# Shaping a nanobody against a Paraburkholderia RNase A-like domain

The starting design is a nanobody that sets all three CDR loops against its target, an RNase A-like domain-containing protein from Paraburkholderia.

Starting nanobody: DVQLQASGGGSVQAGGSLRLSCVASQNTDDFDSIGWYRQVPGSQRERVALIYLDEIFYAGSVEGRFTISRDNAKNSIYLQMNNLKPEDSAVYYCRAYDDGAYWGQGTQVTVSS

Target: MEHEARTLNGTGGHTLLKHVGKDEAWLRQRLKDEPWIPAATSFKDQRTAERAISEVMMADADRIRLWARSTGMRAPLRITKHVSEDIGYGIVRKTGGLVMGNKVLVVLKGETYNGMPYYVLTAFVDL

In silico complex, binder last:
Amino acid sequence: MEHEARTLNGTGGHTLLKHVGKDEAWLRQRLKDEPWIPAATSFKDQRTAERAISEVMMADADRIRLWARSTGMRAPLRITKHVSEDIGYGIVRKTGGLVMGNKVLVVLKGETYNGMPYYVLTAFVDL
Amino acid sequence: DVQLQASGGGSVQAGGSLRLSCVASQNTDDFDSIGWYRQVPGSQRERVALIYLDEIFYAGSVEGRFTISRDNAKNSIYLQMNNLKPEDSAVYYCRAYDDGAYWGQGTQVTVSS
């Protein structure tokens, strides 16, 4: 079963562009602009991000199915998983260095989108 | 272009409550972060409350008294401010971030002793 991220600005891919292919200068500026975040991260590229998200979704498919069947308002589902390869990088605020990462956080929102009772709200490399 | 419109400020006595609203021109889930800042004249804007990737953070000085919430159907966030103190007096700003920062117009909160 295919899982898709929602198009944020109605044009497709904008959320993935914010979390894909960012250079070191961009990551450091983000840490300045967002003083509360513990790290600024990026996936290597679009294909890698899609593959990592799919791996996470397949690994937790039963948990996602149970969450999606809950009645009433559902809290977003946050799934953190290590995947099989380095899929991105980032800068951790406390250490300041650029490091590779293979842990992914996927956040699902329980609102109907494209015939599914949920969609991928966001995903990022978790450091 | 993102537009943010904050409202709900006013004057109250210490111990009182106010509820601020911020309406965005798009779904608030579209932002990596969205929340509230405040500024006292002569000082820098300080962070008050933030929703970052659906996780909520508060400044220590307001924790337990203020509650940020979201209503996706109305493209809005709110700040419920209870047990207000004179030191909470400030201009409050709504801020969103995705690939840069967007700021709303300020709304004045005045808490008299």

Numbering runs sequentially along each chain, without an antibody scheme. Nothing here is assayed: the structures and all changes in binding are a model's predictions.

In CDR1, D29 forms a salt bridge with target K109, and D32 with target K18 and R30. In CDR2, L50, Y52 and L53 meet target W36, I37 and F124, respectively. In CDR3, R95 and Y97 engage target D33 and E34. This design is our first reference, the best so far, on which new mutations are made.

## Design 1

Q: What do L50→F in CDR2 and D98→E in CDR3 do?

A: Predicted binding is about the same, so neither is kept. F50 rests against target W36 as leucine did. The longer E98 adds a salt bridge to the existing contact with target K18, yet the pair brings no net gain.

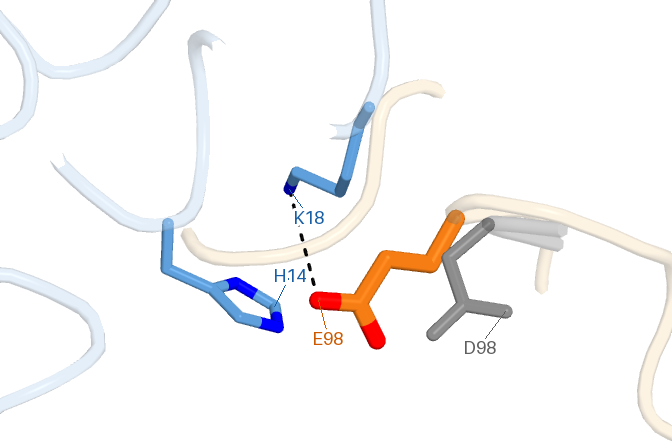
D98→E beside target H14 and K18, with the old side chain gray, the new one orange and target residues blue. In every panel, a dashed line is a polar contact in that particular model; the text goes by what most predictions agree on, which may be fewer bonds.

## Design 2

Q: How about L53→F in CDR2 with Y97→P in CDR3?

A: Predicted binding is far weaker, and the nanobody cannot be placed reliably. In the reference, L53 meets target F124, while Y97 lies across target R30, D33 and E34. Proline may sacrifice that broad contact and bend the loop, or phenylalanine may crowd its site.

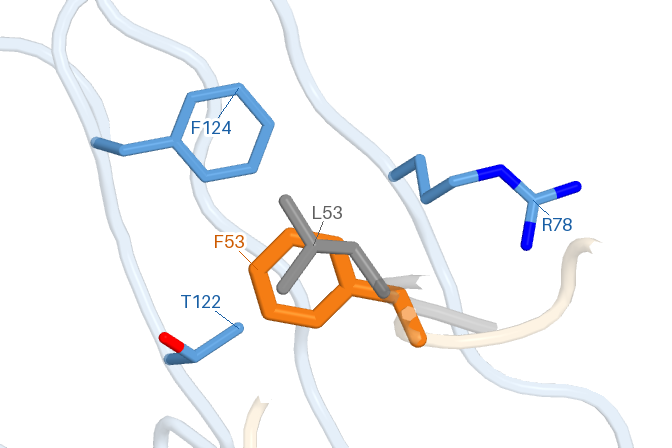
L53→F near target R78, T122 and F124.

## Design 3

Q: Suppose we combine Q26→S in CDR1 with Y97→E and D99→E in CDR3?

A: The result is much weaker predicted binding, with an uncertain pose. Q26 has no stable contact to lose, but D99 bonds to target K22 and W26. Glutamate at 97 would replace a ring with negative charge beside target D33 and E34, a plausible source of repulsion.

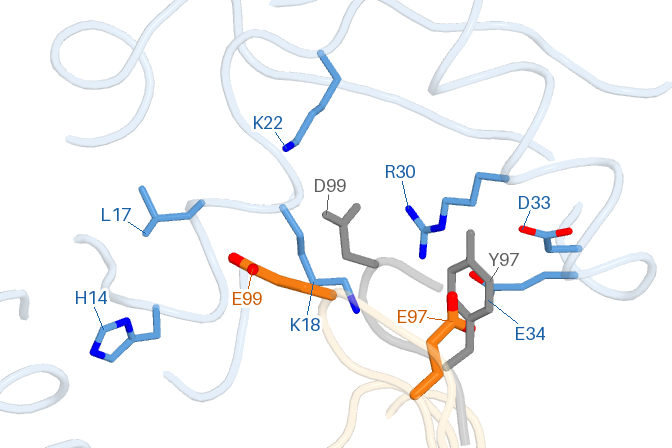
Y97→E and D99→E with target K18, K22, R30, D33 and E34.

## Design 4

Q: What follows from one mutation per loop: S33→A, Y52→S and R95→Q?

A: Predicted binding becomes far weaker, and no dependable pose emerges. Alanine lacks the hydroxyl of S33, which hydrogen-bonds to target E34, and glutamine cannot reproduce R95's salt bridge there. Serine removes the ring touching target I37. Any of these losses could matter.

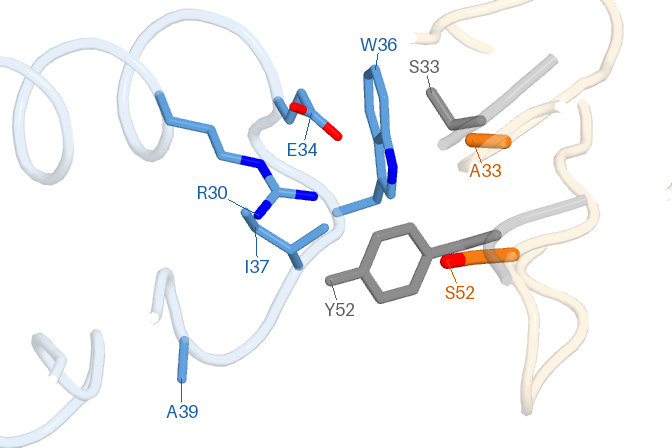
Y52→S and S33→A near target E34, W36 and I37.

## Design 5

Q: What if CDR1 takes D29→T, D32→G and S33→G?

A: Binding is predicted to be far weaker, with the placement unresolved. The mutations remove acids paired with target K109, K18 and R30, along with the serine bonded to target E34. Adjacent glycines may also loosen the loop.

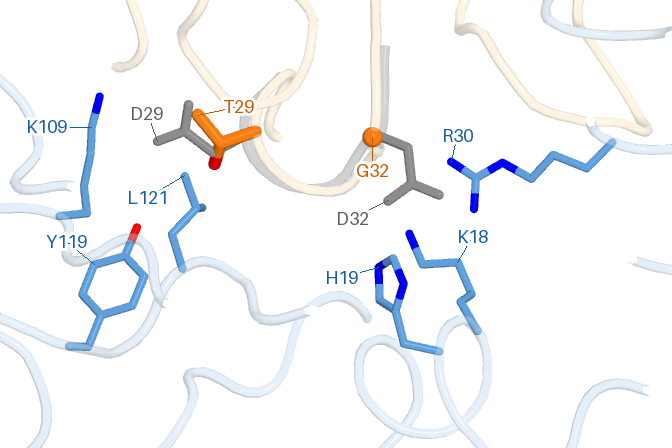
D29→T and D32→G laid onto the reference pose, near target K18, R30 and K109.

## Design 6

Q: Where do D30→Y in CDR1 and F57→I in CDR2 take us?

A: They leave predicted binding essentially unchanged, and the reference stands. Position 30 hydrogen-bonds to target K18 through its backbone, which tyrosine preserves. I57 makes fuller contact with target W36 than F57 did, without evident benefit.

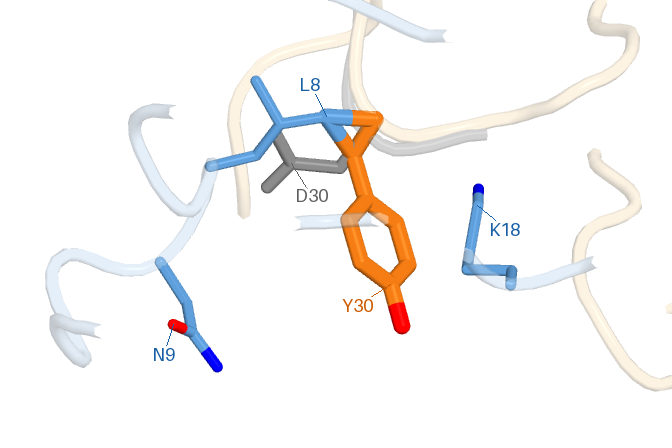
D30→Y beside target L8, N9 and K18.

## Design 7

Q: What happens with D32→E in CDR1 and D98→Y in CDR3?

A: Predicted binding is stronger, and this becomes the reference. E32 keeps the salt bridge to target R30 but loses the one to K18, a residue Y98 only grazes. These contacts do not explain the gain, but the pose also shifts. D54 now meets target K109, Y97 hydrogen-bonds to target R30, and A101 reaches target D33, perhaps outweighing contacts lost by D29, S33 and Y52.

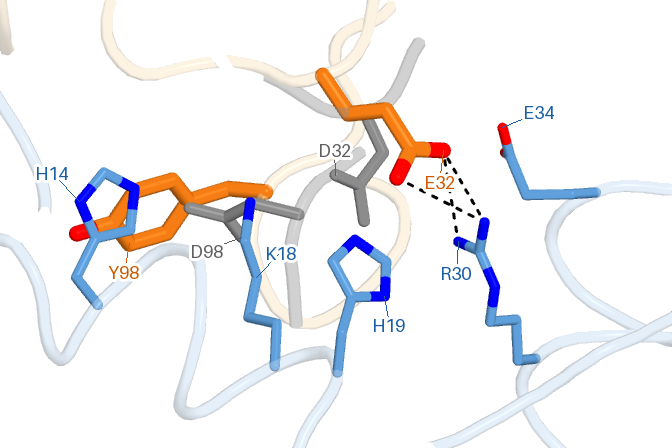
D32→E and D98→Y with target H14, K18, H19, R30 and E34.

## Design 8

Q: How does CDR3 respond to R95→H and Y97→H?

A: Far weaker binding is predicted, without a trustworthy pose. R95 bonds to the backbone of target D33 and pairs with target E34, while Y97 covers both and target R30. Histidine, smaller and mostly neutral, probably cannot fill both roles.

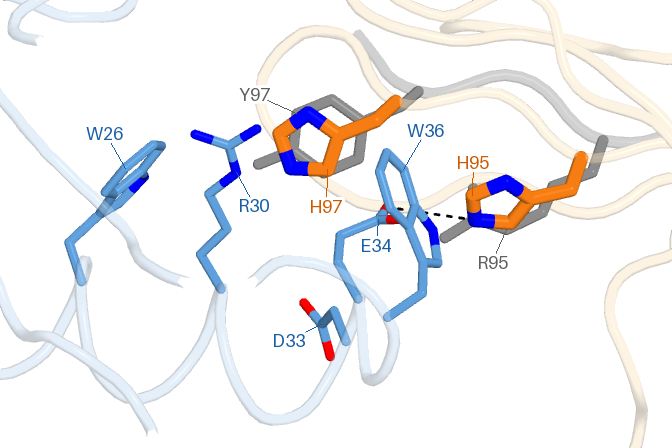
R95→H and Y97→H near target R30, D33 and E34.

## Design 9

Q: What do we expect from L53→Y in CDR2 and D99→E in CDR3?

A: Predicted binding is much weaker, and the arrangement is uncertain. L53 sits against target T122 and F124, whereas D99 now only brushes target K18 and W26. Crowding by tyrosine is plausible, echoing design 2, though neither design isolates position 53.

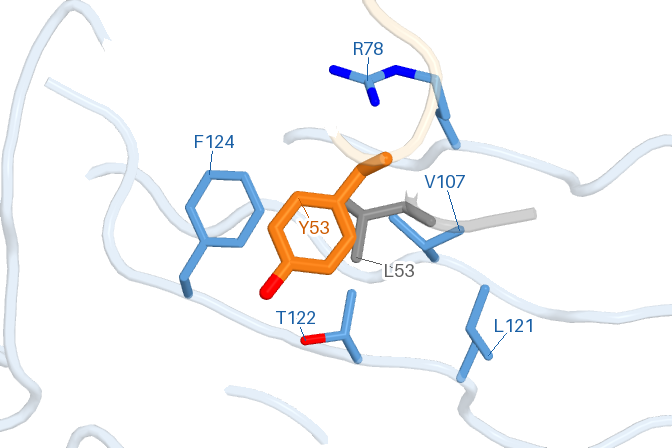
L53→Y among target R78, V107, T122 and F124.

## Design 10

Q: And Y52→D in CDR2, with Y97→K and Y98→N in CDR3?

A: Together they make predicted binding far weaker and leave the pose unsettled. Y52 and Y98 touch the target only lightly, so the likeliest cost is at 97, where lysine would trade a ring for positive charge near target R30.

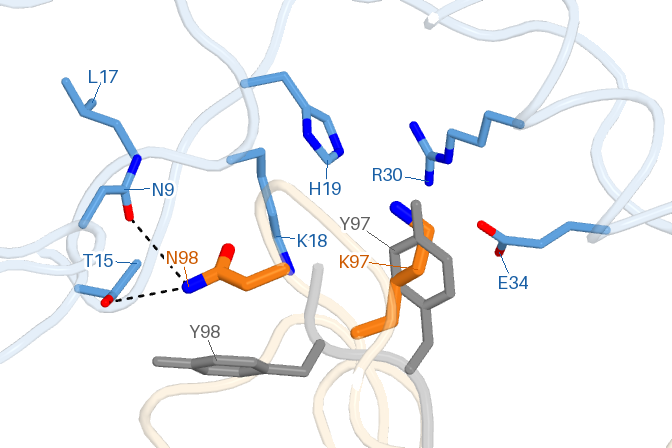
Y97→K and Y98→N near target K18, H19, R30 and E34.

## Design 11

Q: What comes of E32→D in CDR1 together with A101→V in CDR3?

A: Stronger predicted binding makes this the new reference, with Y98 carried along. D32 again pairs with target K18 as well as R30, and V101 offers target D33 a larger side chain. D29 gains a hydrogen bond to target Y119 and S33 regains its bond to target E34, although R95 loses its salt bridge. Either mutation, or both, may be responsible.

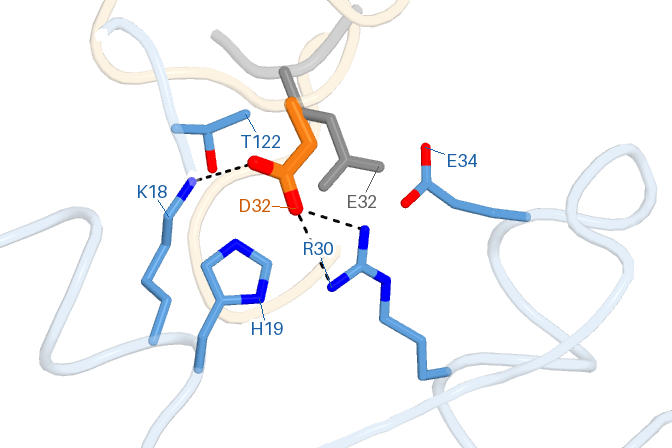
E32→D beside target K18, H19, R30 and E34.

## Design 12

Q: How do L53→I in CDR2 and Y97→F and G100→R in CDR3 fare?

A: Predicted binding is stronger, and all three enter the reference. I53 gives up a backbone hydrogen bond to target R78 but touches target V107 and T122 as well as F124. F97 keeps tyrosine's neighbours and adds target W26, suggesting that the hydroxyl is dispensable. R100 finds no lasting partner, and D54 switches its salt bridge from target K109 to R78. Better nonpolar packing is a reasonable explanation, though no mutation is tested alone.

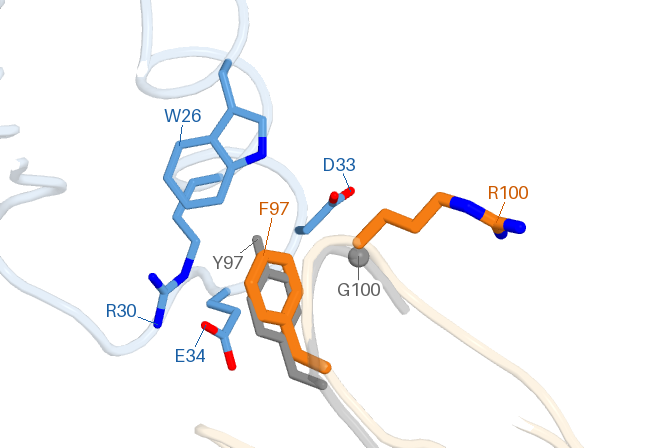
Y97→F and G100→R with target W26, R30, D33 and E34.

## Design 13

Q: What about Q26→E and D30→P in CDR1, plus L50→E in CDR2?

A: This gives weaker predicted binding. Position 26 still has no stable contact, and P30 retains the backbone bond to target K18. E50 still meets target W36, but a charge probably suits that ring less than leucine does. Y52 also loses contact with target W36, and F97 with target D33.

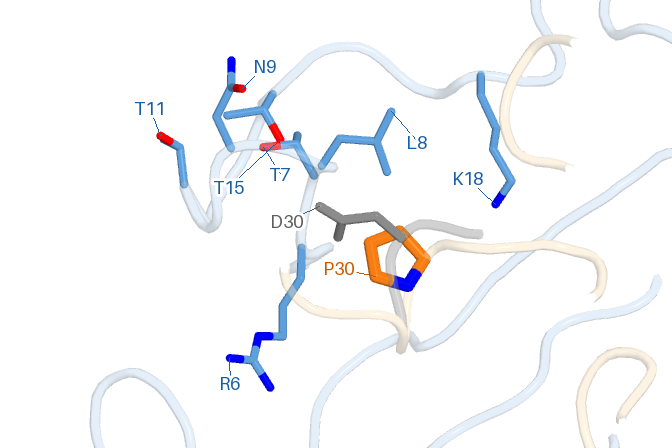
D30→P near target T7, T11, T15 and K18.

## Design 14

Q: Suppose D30→H in CDR1 accompanies F97→D in CDR3?

A: Predicted binding is far weaker, with no reliable placement. Other replacements at 30 have preserved its backbone bond, so suspicion falls on D97, which removes the ring from target W26 and R30 and would bring an acid near target D33 and E34.

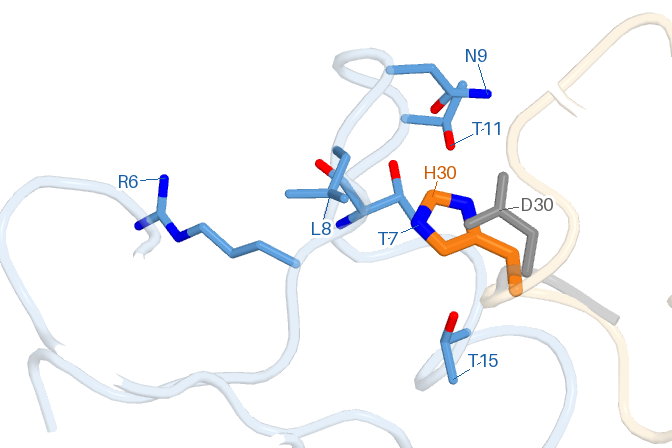
D30→H laid onto the reference pose, near target T7, T11 and T15.

## Design 15

Q: What is the effect of D29→G and D32→L in CDR1?

A: Much weaker binding is predicted, and the pose is in doubt. Neither replacement can form the aspartates' salt bridges to target K109, K18 and R30. With S33 retained, this points to the acids more directly than design 5 does.

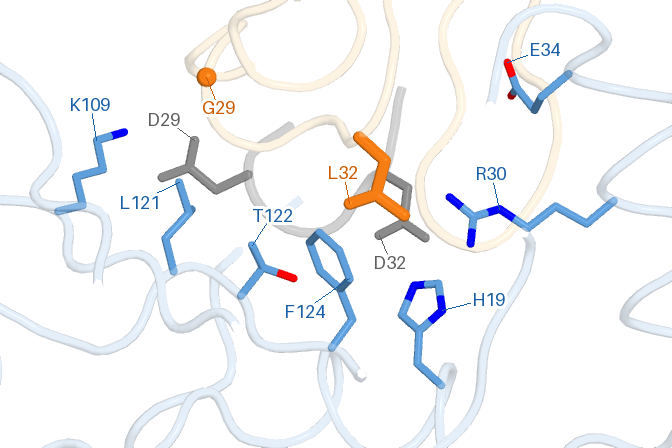
D29→G and D32→L with target H19, R30, K109 and L121.

## Design 16

Q: What happens across the three loops with D30→E, E55→L and Y98→W?

A: Predicted binding comes out far weaker. E30 keeps the backbone bond to target K18, and L55 loses a faint contact with target R78. W98 lies against target H14 and K18 but lacks tyrosine's hydrogen bond to H14. The pose shifts, and D29 loses its bond to target Y119. These losses may contribute, but hardly explain so large a drop.

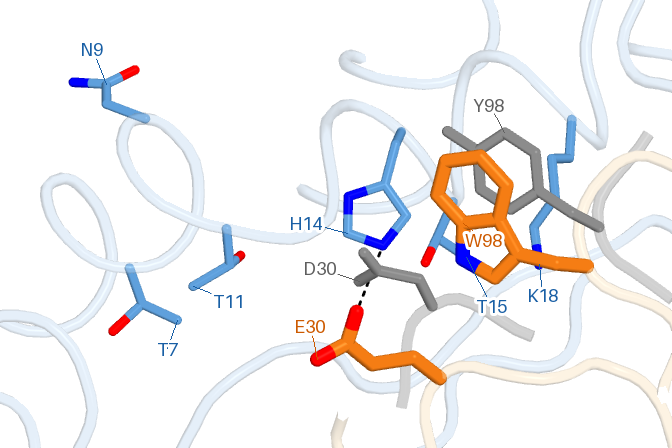
D30→E and Y98→W near target T11, H14, T15 and K18.

## What this target wants

Design 12 is the best overall, with far stronger predicted binding than the start and a confidently modelled interface. It carries L53→I, Y97→F, D98→Y, G100→R and A101→V.

Final nanobody: DVQLQASGGGSVQAGGSLRLSCVASQNTDDFDSIGWYRQVPGSQRERVALIYIDEIFYAGSVEGRFTISRDNAKNSIYLQMNNLKPEDSAVYYCRAFYDRVYWGQGTQVTVSS

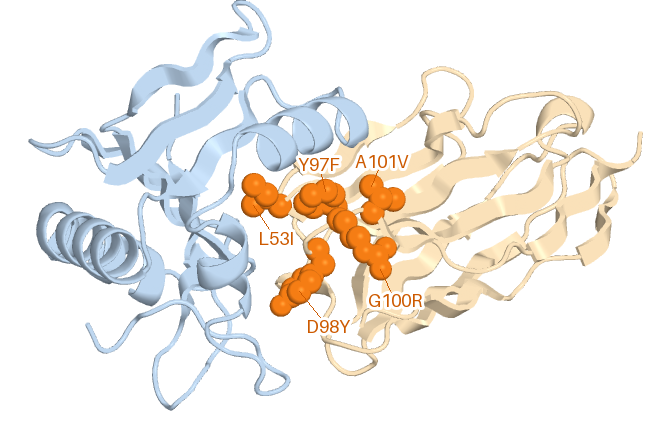
The final complex, with the target pale blue, the nanobody pale orange and side chains that differ from the start as orange spheres.

In CDR1, the predictions favor aspartates at 29 and 32, facing target K109, K18 and R30, and serine at 33 for target E34. In CDR2, they favor a nonpolar residue at 50 and tyrosine at 52 around target W36, with isoleucine at 53 against target V107, T122 and F124. In CDR3, they favor arginine at 95, phenylalanine or tyrosine at 97 over target R30, D33 and E34, tyrosine at 98 beside target H14, and valine at 101 against target D33.

The changes to avoid are stripping the acids from 29 and 32, putting charge at 50, placing an aromatic ring at 53, and giving 97 a charged residue, histidine or proline. Because every design changes several residues, each of these preferences is inferred from combinations.